# Reading a nanobody interface on a PadR family regulator

A tyrosine on a helix is the only aromatic residue in the site considered here, among otherwise aliphatic, polar and charged side chains. It belongs to the target, a PadR family transcriptional regulator from Bacteroidota.

Target sequence: MNESIGSLEETILLLVLVMQDEAYGVSVGEEYQKQTGKSISIPAIHTVLKRLEKKGFLTSTMGGATTERGGRKKRLFEITKSGYKIIADLRDTRNNLWKIAPQLNMA

Starting nanobody: EVQLVESGGGLVQPGRSLTLSCAASGSDIFFKIMGWYRQAPGKQRELVAAINVLGTIYADSVKGRFTISRDNAKNSIYLQMNSLRPEDTALYYCARLKYFSRTADYWGQGTQVTVSS

A model of the two together, with the target as the first chain:
Amino acid sequence: MNESIGSLEETILLLVLVMQDEAYGVSVGEEYQKQTGKSISIPAIHTVLKRLEKKGFLTSTMGGATTERGGRKKRLFEITKSGYKIIADLRDTRNNLWKIAPQLNMA
Amino acid sequence: EVQLVESGGGLVQPGRSLTLSCAASGSDIFFKIMGWYRQAPGKQRELVAAINVLGTIYADSVKGRFTISRDNAKNSIYLQMNSLRPEDTALYYCARLKYFSRTADYWGQGTQVTVSS
Repeated sequence: MNESIGSLEETILLLVLVMQDEAYGVSVGEEYQKQTGKSISIPAIHTVLKRLEKKGFLTSTMGGATTERGGRKKRLFEITKSGYKIIADLRDTRNNLWKIAPQLNMA
Repeated sequence: EVQLVESGGGLVQPGRSLTLSCAASGSDIFFKIMGWYRQAPGKQRELVAAINVLGTIYADSVKGRFTISRDNAKNSIYLQMNSLRPEDTALYYCARLKYFSRTADYWGQGTQVTVSS
């Protein structure tokens, strides 16, 4: 079992955390583009979401149908405690390294 | 069903402190955006403070005086209100907020805070 995650997985996992119970394939893809400026296909987003769920970092439920989606239910994703821990550990590692990075006195 | 129950309001003199509590049931609030709103008579309801797992925000009028916090074991949030002023007099509401709309989808019944000189 692979318990490490790549940069895209980390970004998607953090987006799901931010979006709470409003995260599904389309909404995650739109927010990804908004926040990163990079485009990503909806099938690629679905692949990452399913992989994160299989790893235990997300859970999903079939959620509310809306008129905006033609009345179809959507699969909503939520972060698990394990998912939160892995991105929090990555954040802490980066923060610690930034603390010890040499400061450049350049104007 | 998500239910939010506020407590801790009352009548206090200016300069004093109060702590408001909001107990949530029916949903774990650890990953949710939770907030405190207030509504003075004849005014619109306004956001006072909000908290999620990543951080907190405050209205400018309360920065430095109020502190929002969370106790995950009690599934509760709190508002510590220091240096209270008469203009803080309002009905204070606990709420759960949606990410995109920034509007609340669940509200408590509210707890009255009255600051009189």

That tyrosine is Y84. The target's site also includes helical L17, V18, E31 and K81, a loop running from M19 to E22, and strand residues E78 and I79. Numbering is sequential along each chain and follows no antibody scheme.

All structures and binding changes here come from computation, and none is measured in the lab. Each design is made from, and compared with, the best so far, called the working design. At first this is the starting nanobody, which cannot be placed on the target with confidence.

## CDR1 and the neighbouring loops

What happens with F31L+V53I, which trades a ring in the binder's CDR1 for leucine and lengthens a CDR2 side chain?

Prediction: The modelled interaction gets weaker. Both positions stay hydrophobic while changing shape, but neither version has a reliable pose, so no contact explains the loss.

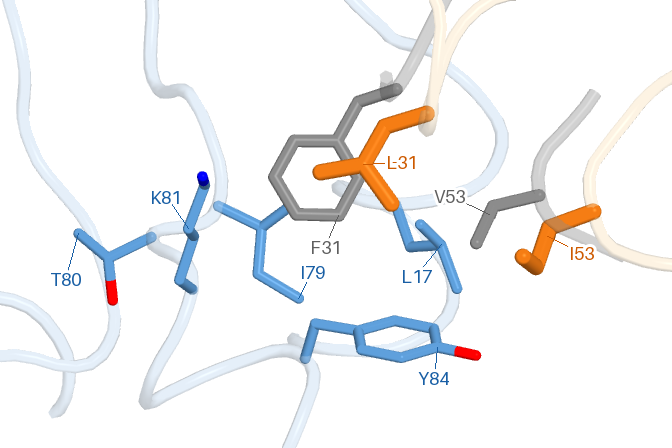
F31L+V53I, with old side chains in gray, new ones in orange, and target residues including I79, K81 and Y84 in blue. Here and below, any dashes link polar atoms that lie close in one sampled model; the description keeps to bonds found in a majority of the models.

How does F31M+K32Y+K98T+Y99L fare, replacing lysines and rearranging the aromatics of CDR1 and CDR3?

Prediction: It is expected to be a weaker binder. The loops lose positive charge, but with four substitutions and no trustworthy placement, charge cannot be singled out.

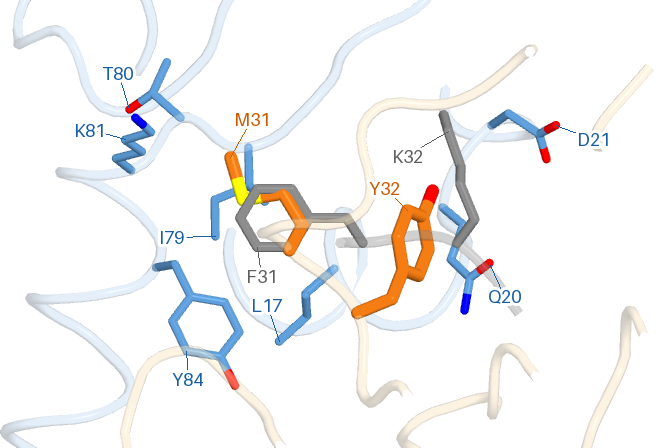
F31M+K32Y, shown with target residues including Q20, D21, K81 and Y84.

What does F31Y+R96P do, adding a hydroxyl in CDR1 and a proline at the base of CDR3?

Prediction: Predicted binding is about the same. Proline removes a charge and restricts the backbone, yet the pose remains uncertain. The starting nanobody stays the working design.

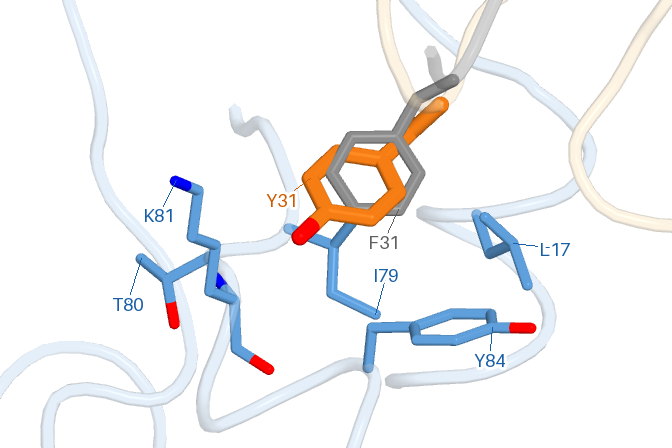
F31Y with target residues L17, I79, T80, K81 and Y84.

What if only CDR3 changes, through L97I+Y99K?

Prediction: The pair is predicted to diminish binding. Isoleucine branches closer to the backbone, and lysine puts a flexible cation in place of a ring. Without a settled pose, the cause stays open.

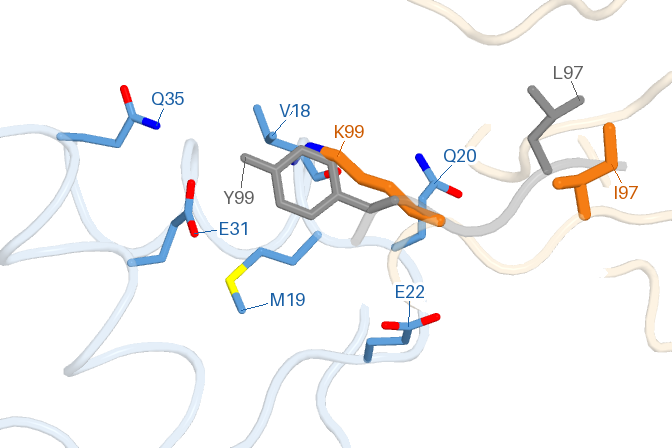
L97I+Y99K, drawn with target residues including V18, Q20, E22 and E31.

How does CDR1 respond to F31L+K32R?

Prediction: Predicted binding is weaker. Arginine preserves the positive charge, and there are no dependable contacts to interpret. F31L has come with a partner both times, so its own effect is unknown.

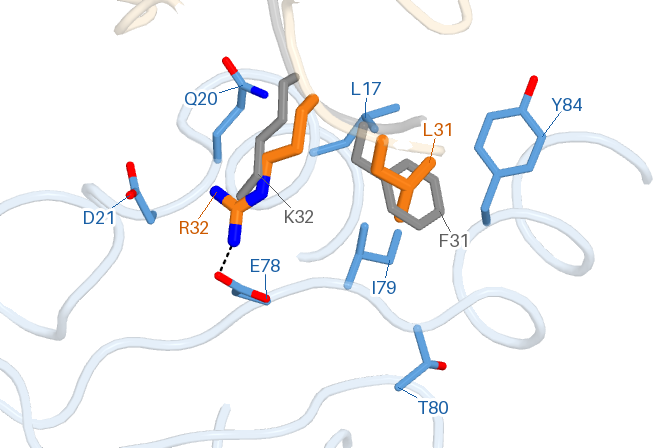
F31L+K32R alongside target residues including Q20, D21, E78 and Y84.

What follows from L54Y+L97H, which replaces leucines in CDR2 and CDR3 with polar rings?

Prediction: The modelled interaction weakens. Both new side chains can form hydrogen bonds, but the nanobody's position is too uncertain to identify any partners.

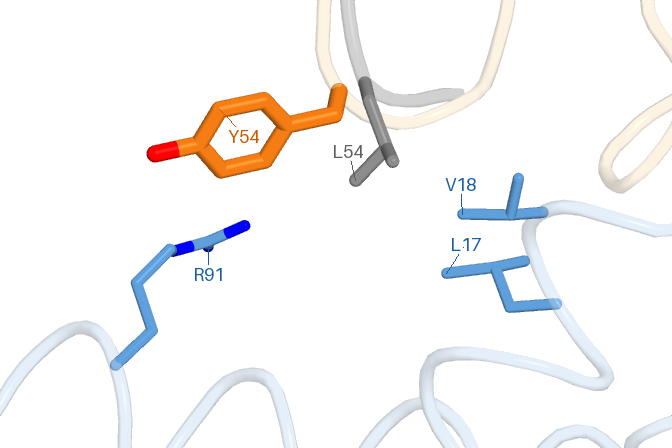
L54Y with target residues L17, V18 and R91.

What about F30Y+K32Q+Y99L+F100Y, spread across CDR1 and CDR3?

Prediction: This design is expected to bind more weakly. Two phenylalanines gain hydroxyls, while a charge and a ring disappear elsewhere. The complex remains unresolved and offers no explanation.

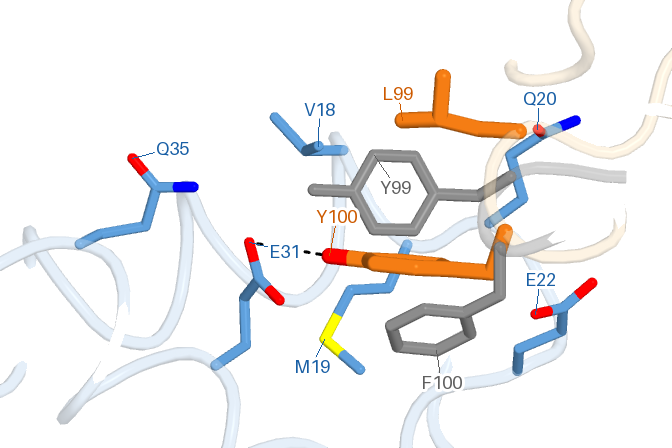
Y99L+F100Y, shown with target residues including V18, M19, E31 and Q35.

Where does F31W+K32T+Y99K+F100K lead, with a larger ring in CDR1 and lysines replacing the CDR3 aromatics?

Prediction: These substitutions are predicted to diminish binding. The site has several acidic residues, but adding net positive charge in this way yields no convincing pose.

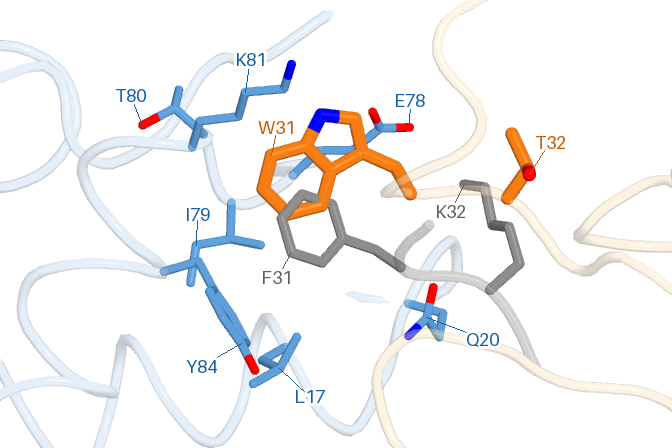
F31W+K32T with target residues including Q20, E78, K81 and Y84.

## The flanks of CDR1 and CDR3

What comes of I33V+K98I, which shortens a CDR1 side chain and makes a CDR3 lysine hydrophobic?

Prediction: Predicted binding is weaker, again without a dependable structure to say why. The working design is still the starting nanobody.

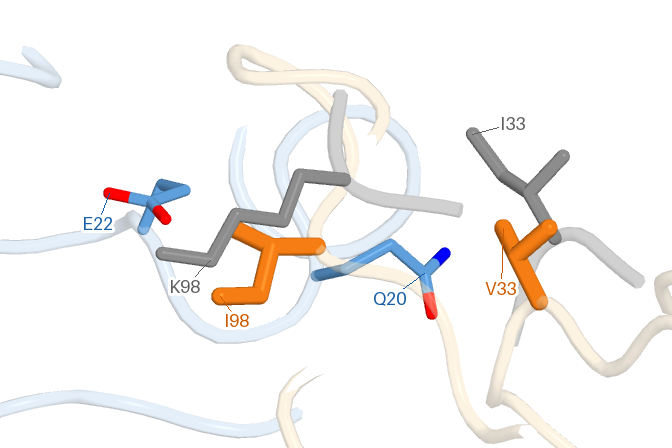
I33V+K98I with target residues Q20 and E22.

What comes of F30E+K98S, which puts an acid in CDR1 and a small polar residue in CDR3?

Prediction: The modelled interaction gets stronger, and this becomes the working design. A confident pose appears, in which binder E30 forms a salt bridge with target K81 and binder S98 hydrogen-bonds to target E22.

Glutamate complements K81 with a charge that phenylalanine lacks. Lysine might seem the natural partner for E22, but a short hydroxyl may fit the space better. Earlier designs with threonine or isoleucine at 98 carried other substitutions, as this one does, so serine's contribution is not isolated.

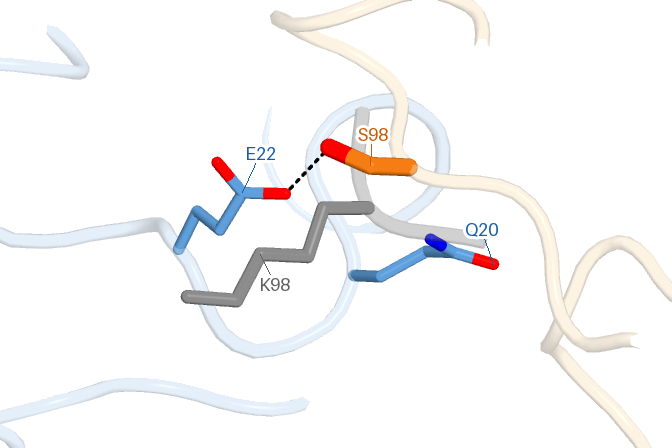
K98S with target residues Q20 and E22.

How do the conservative substitutions K32R+V53I affect CDR1 and CDR2?

Prediction: They are predicted to diminish binding and are dropped. In the working design, binder K32 rests against target Q20, and binder V53 against target Y84. With the larger side chains, confidence in the pose disappears. One or both positions may have little spare room.

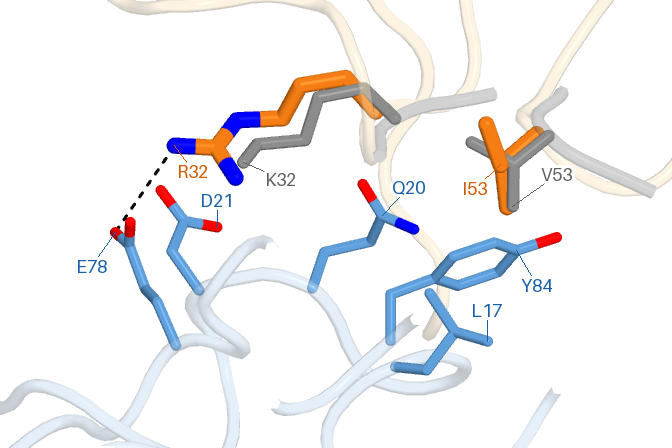
K32R+V53I, drawn with target residues including Q20, E78 and Y84.

What is the effect of F31L+D105S, which shrinks a CDR1 side chain and removes a CDR3 acid?

Prediction: The pair is predicted to boost binding and is carried forward. Binder D105 lies near the like charge of target E22, whereas S105 nestles against target D21 and hydrogen-bonds to it. Relief of repulsion is a plausible reason for the gain.

Binder L31 keeps phenylalanine's contacts with target I79, K81 and Y84, gives up L17 and T80, and adds a backbone hydrogen bond to Q20. Elsewhere, binder D28 gains a salt bridge with target K81, while Q20 loses its packing with binder K32 and its hydrogen bond with the backbone of binder L97. F31L also appeared in designs with weaker predicted binding, so its partners and background seem to matter.

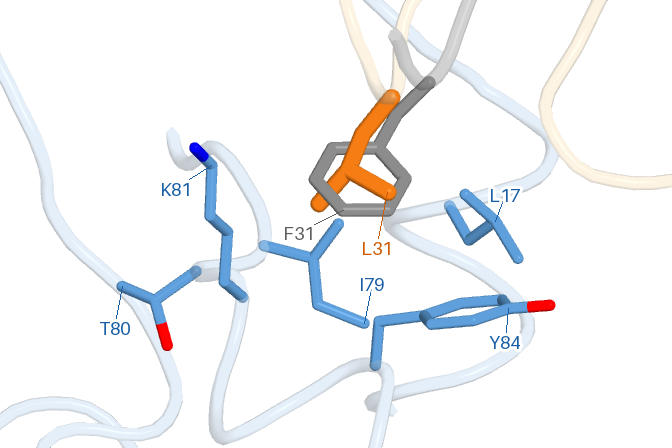
F31L with target residues L17, I79, T80, K81 and Y84.

## The target's stretch from V18 to E22

What happens when I33L+Y99P+F100L+T103R alters the end of CDR1, removes the CDR3 aromatics and adds an arginine?

Prediction: This is expected to be a stronger binder, and it becomes the working design. Binder T103 has no lasting contact, but the longer, positive R103 reaches target E22 in a salt bridge. Binder P99 lies against target V18, as the tyrosine does, and also against Q20. Binder L100 keeps target E31, exchanges M19 for V18, and forms a backbone-to-backbone hydrogen bond with V18. Proline may help shape the loop for that pairing.

Binder L33 retains the backbone hydrogen bond to target Q20 but loses isoleucine's packing there. The contacts of binder K32 and L97 with Q20 return, and S98 settles against target E22. The hydrogen bonds from binder L31 to Q20 and S105 to D21 are lost. Credit belongs to the whole set.

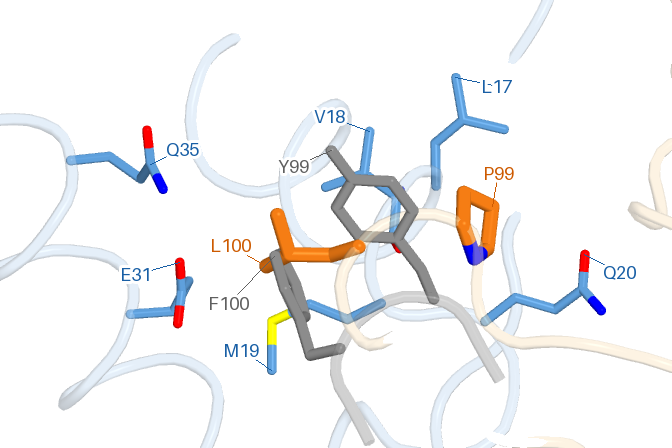
Y99P+F100L, with the old binder laid onto the new pose and target residues including V18, M19, Q20 and E31.

How does N52S+L97I fare, with a smaller polar residue in CDR2 and shifted branching in CDR3?

Prediction: Predicted binding is stronger, and both substitutions are kept. Binder position 52 has no steady contact before or after, and I97 only grazes target Q20, where L97 makes a backbone hydrogen bond. Binder S105 regains its hydrogen bond to target D21. The contacts at the substituted positions do not explain the gain, which may come indirectly from loop shape.

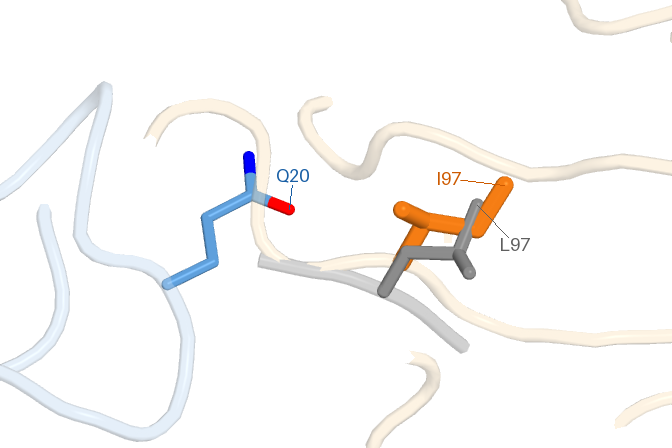
L97I with target residue Q20.

What does S27Y+D28E+R96T+R103F do, enlarging two CDR1 residues and replacing two CDR3 arginines?

Prediction: The modelled interaction is essentially unchanged, so the working design stays. The salt bridges from binder D28, R96 and R103 to target K81, D21 and E22, respectively, disappear. E28 and F103 merely brush their partners, and binder S105 loses its hydrogen bond to D21.

In return, binder T96 hydrogen-bonds to target D21. Binder Y27, replacing a serine that hardly reaches target E78, lies against D21 and hydrogen-bonds to both it and Q20. These new contacts may offset the lost charge pairs.

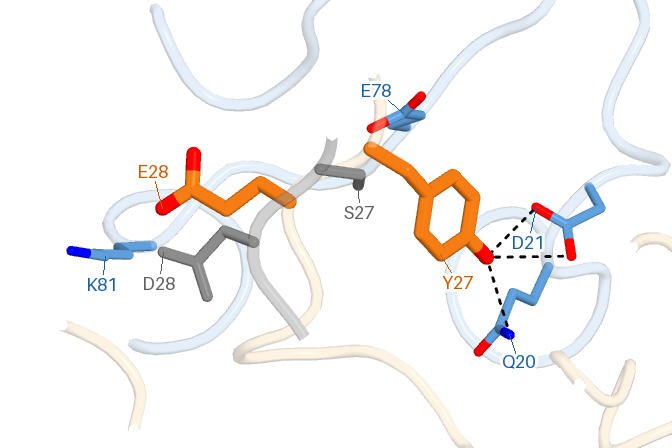
S27Y+D28E with target residues Q20, D21, E78 and K81.

## Binder position 31 and the surrounding loops

What if L31V+V53N shortens a CDR1 side chain and makes a CDR2 position polar?

Prediction: The modelled interaction gets weaker, and the pair is set aside. Binder V31 still meets target K81 and Y84 but lacks the backbone hydrogen bond to Q20, which L31 again makes in the working design. Binder N53 stays against Y84, although an amide may suit that ring less well than valine does.

New contacts elsewhere evidently fail to compensate: binder S27 hydrogen-bonds to target E78, binder E30 leans on target K81, and binder K32 hydrogen-bonds to the backbone of target I79.

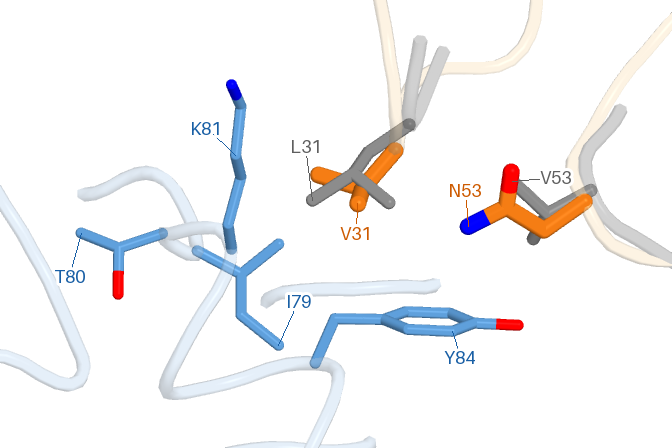
L31V+V53N with target residues I79, T80, K81 and Y84.

What results from L31D+L100Q, which turns leucines in CDR1 and CDR3 into an acid and an amide?

Prediction: Predicted binding is far weaker, and the design is not kept. Binder L31 normally sits against target K81 and Y84, and binder L100 against target V18 and E31, but the nanobody now has no reliable placement. Burying polar groups in these spots probably costs too much lost hydration, even with K81 near the aspartate. Either substitution could be responsible.

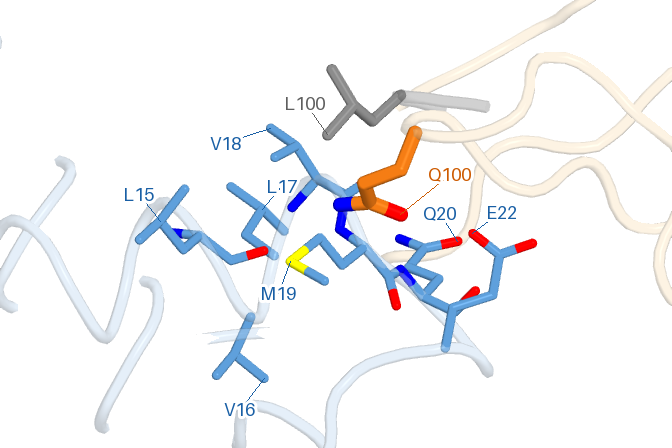
L100Q, with the variant laid onto the earlier design's pose and target residues including V18, M19, Q20 and E22.

How does D28S+L31I+R96K+S101G fare, combining two smaller side chains with two conservative swaps in CDR1 and CDR3?

Prediction: It is expected to be a far weaker binder, so the working design stands. Each substituted position has a role on the target: D28 pairs with K81, R96 pairs with D21, S101 hydrogen-bonds to E22, and L31 contacts Q20, K81 and Y84. Afterwards the pose is uncertain. Lost charge, altered shape and glycine's flexibility may all contribute.

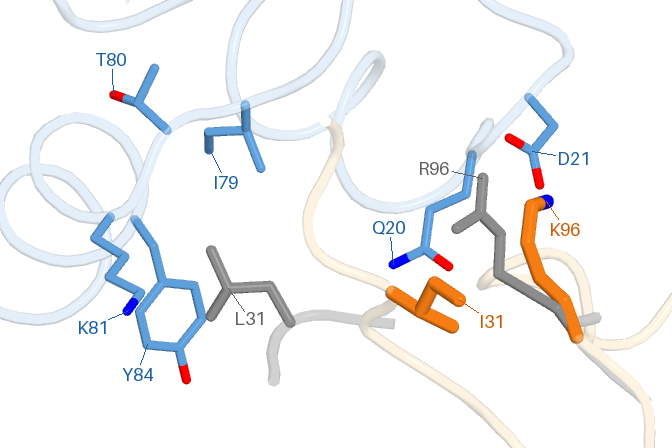
L31I+R96K, with the variant laid onto the earlier design's pose and target residues including Q20, D21, K81 and Y84.

## The whole interface

The best design overall carries F30E+F31L+I33L+N52S+L97I+K98S+Y99P+F100L+T103R+D105S. Its predicted binding is far stronger than that of the starting nanobody, and its interface is modelled with confidence.

Final sequence: EVQLVESGGGLVQPGRSLTLSCAASGSDIELKLMGWYRQAPGKQRELVAAISVLGTIYADSVKGRFTISRDNAKNSIYLQMNSLRPEDTALYYCARISPLSRRASYWGQGTQVTVSS

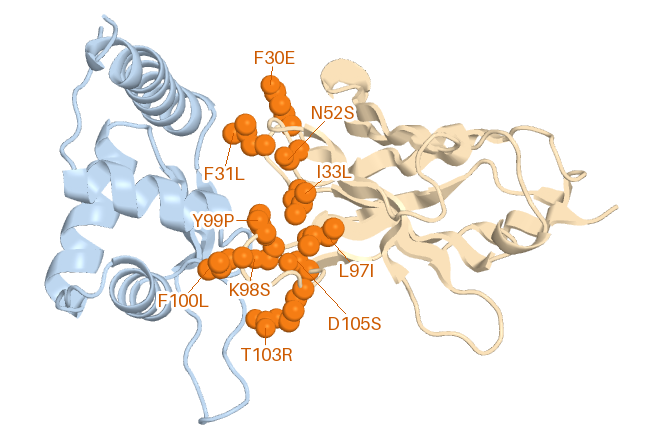
The whole final complex, with the target in pale blue, the binder in pale orange, and side chains that differ from the start as orange spheres.

What does this target want from a binder? The predictions favor charge matched to each patch. In CDR1, acidic D28 and E30 pair with target K81, and basic K32 pairs with target E78. CDR3 offers cations and small hydroxyls to the acidic loop: R96 and S105 meet target D21, while S98, S101 and R103 meet target E22. Some of these salt bridges appear replaceable when other contacts form.

They also favor close backbone contact supported by modest nonpolar side chains. Target Q20 hydrogen-bonds to the backbones of binder L31 and L33. Binder P99 and L100 cover target V18, and binder L31 and V53 lie against target Y84.

The predictions argue against an acid at binder position 105, polar replacements for the leucines at 31 and 100, and assuming that conservative swaps at 31, 32, 53 or 96 are harmless. Each of these preferences is inferred from substitutions made in combination.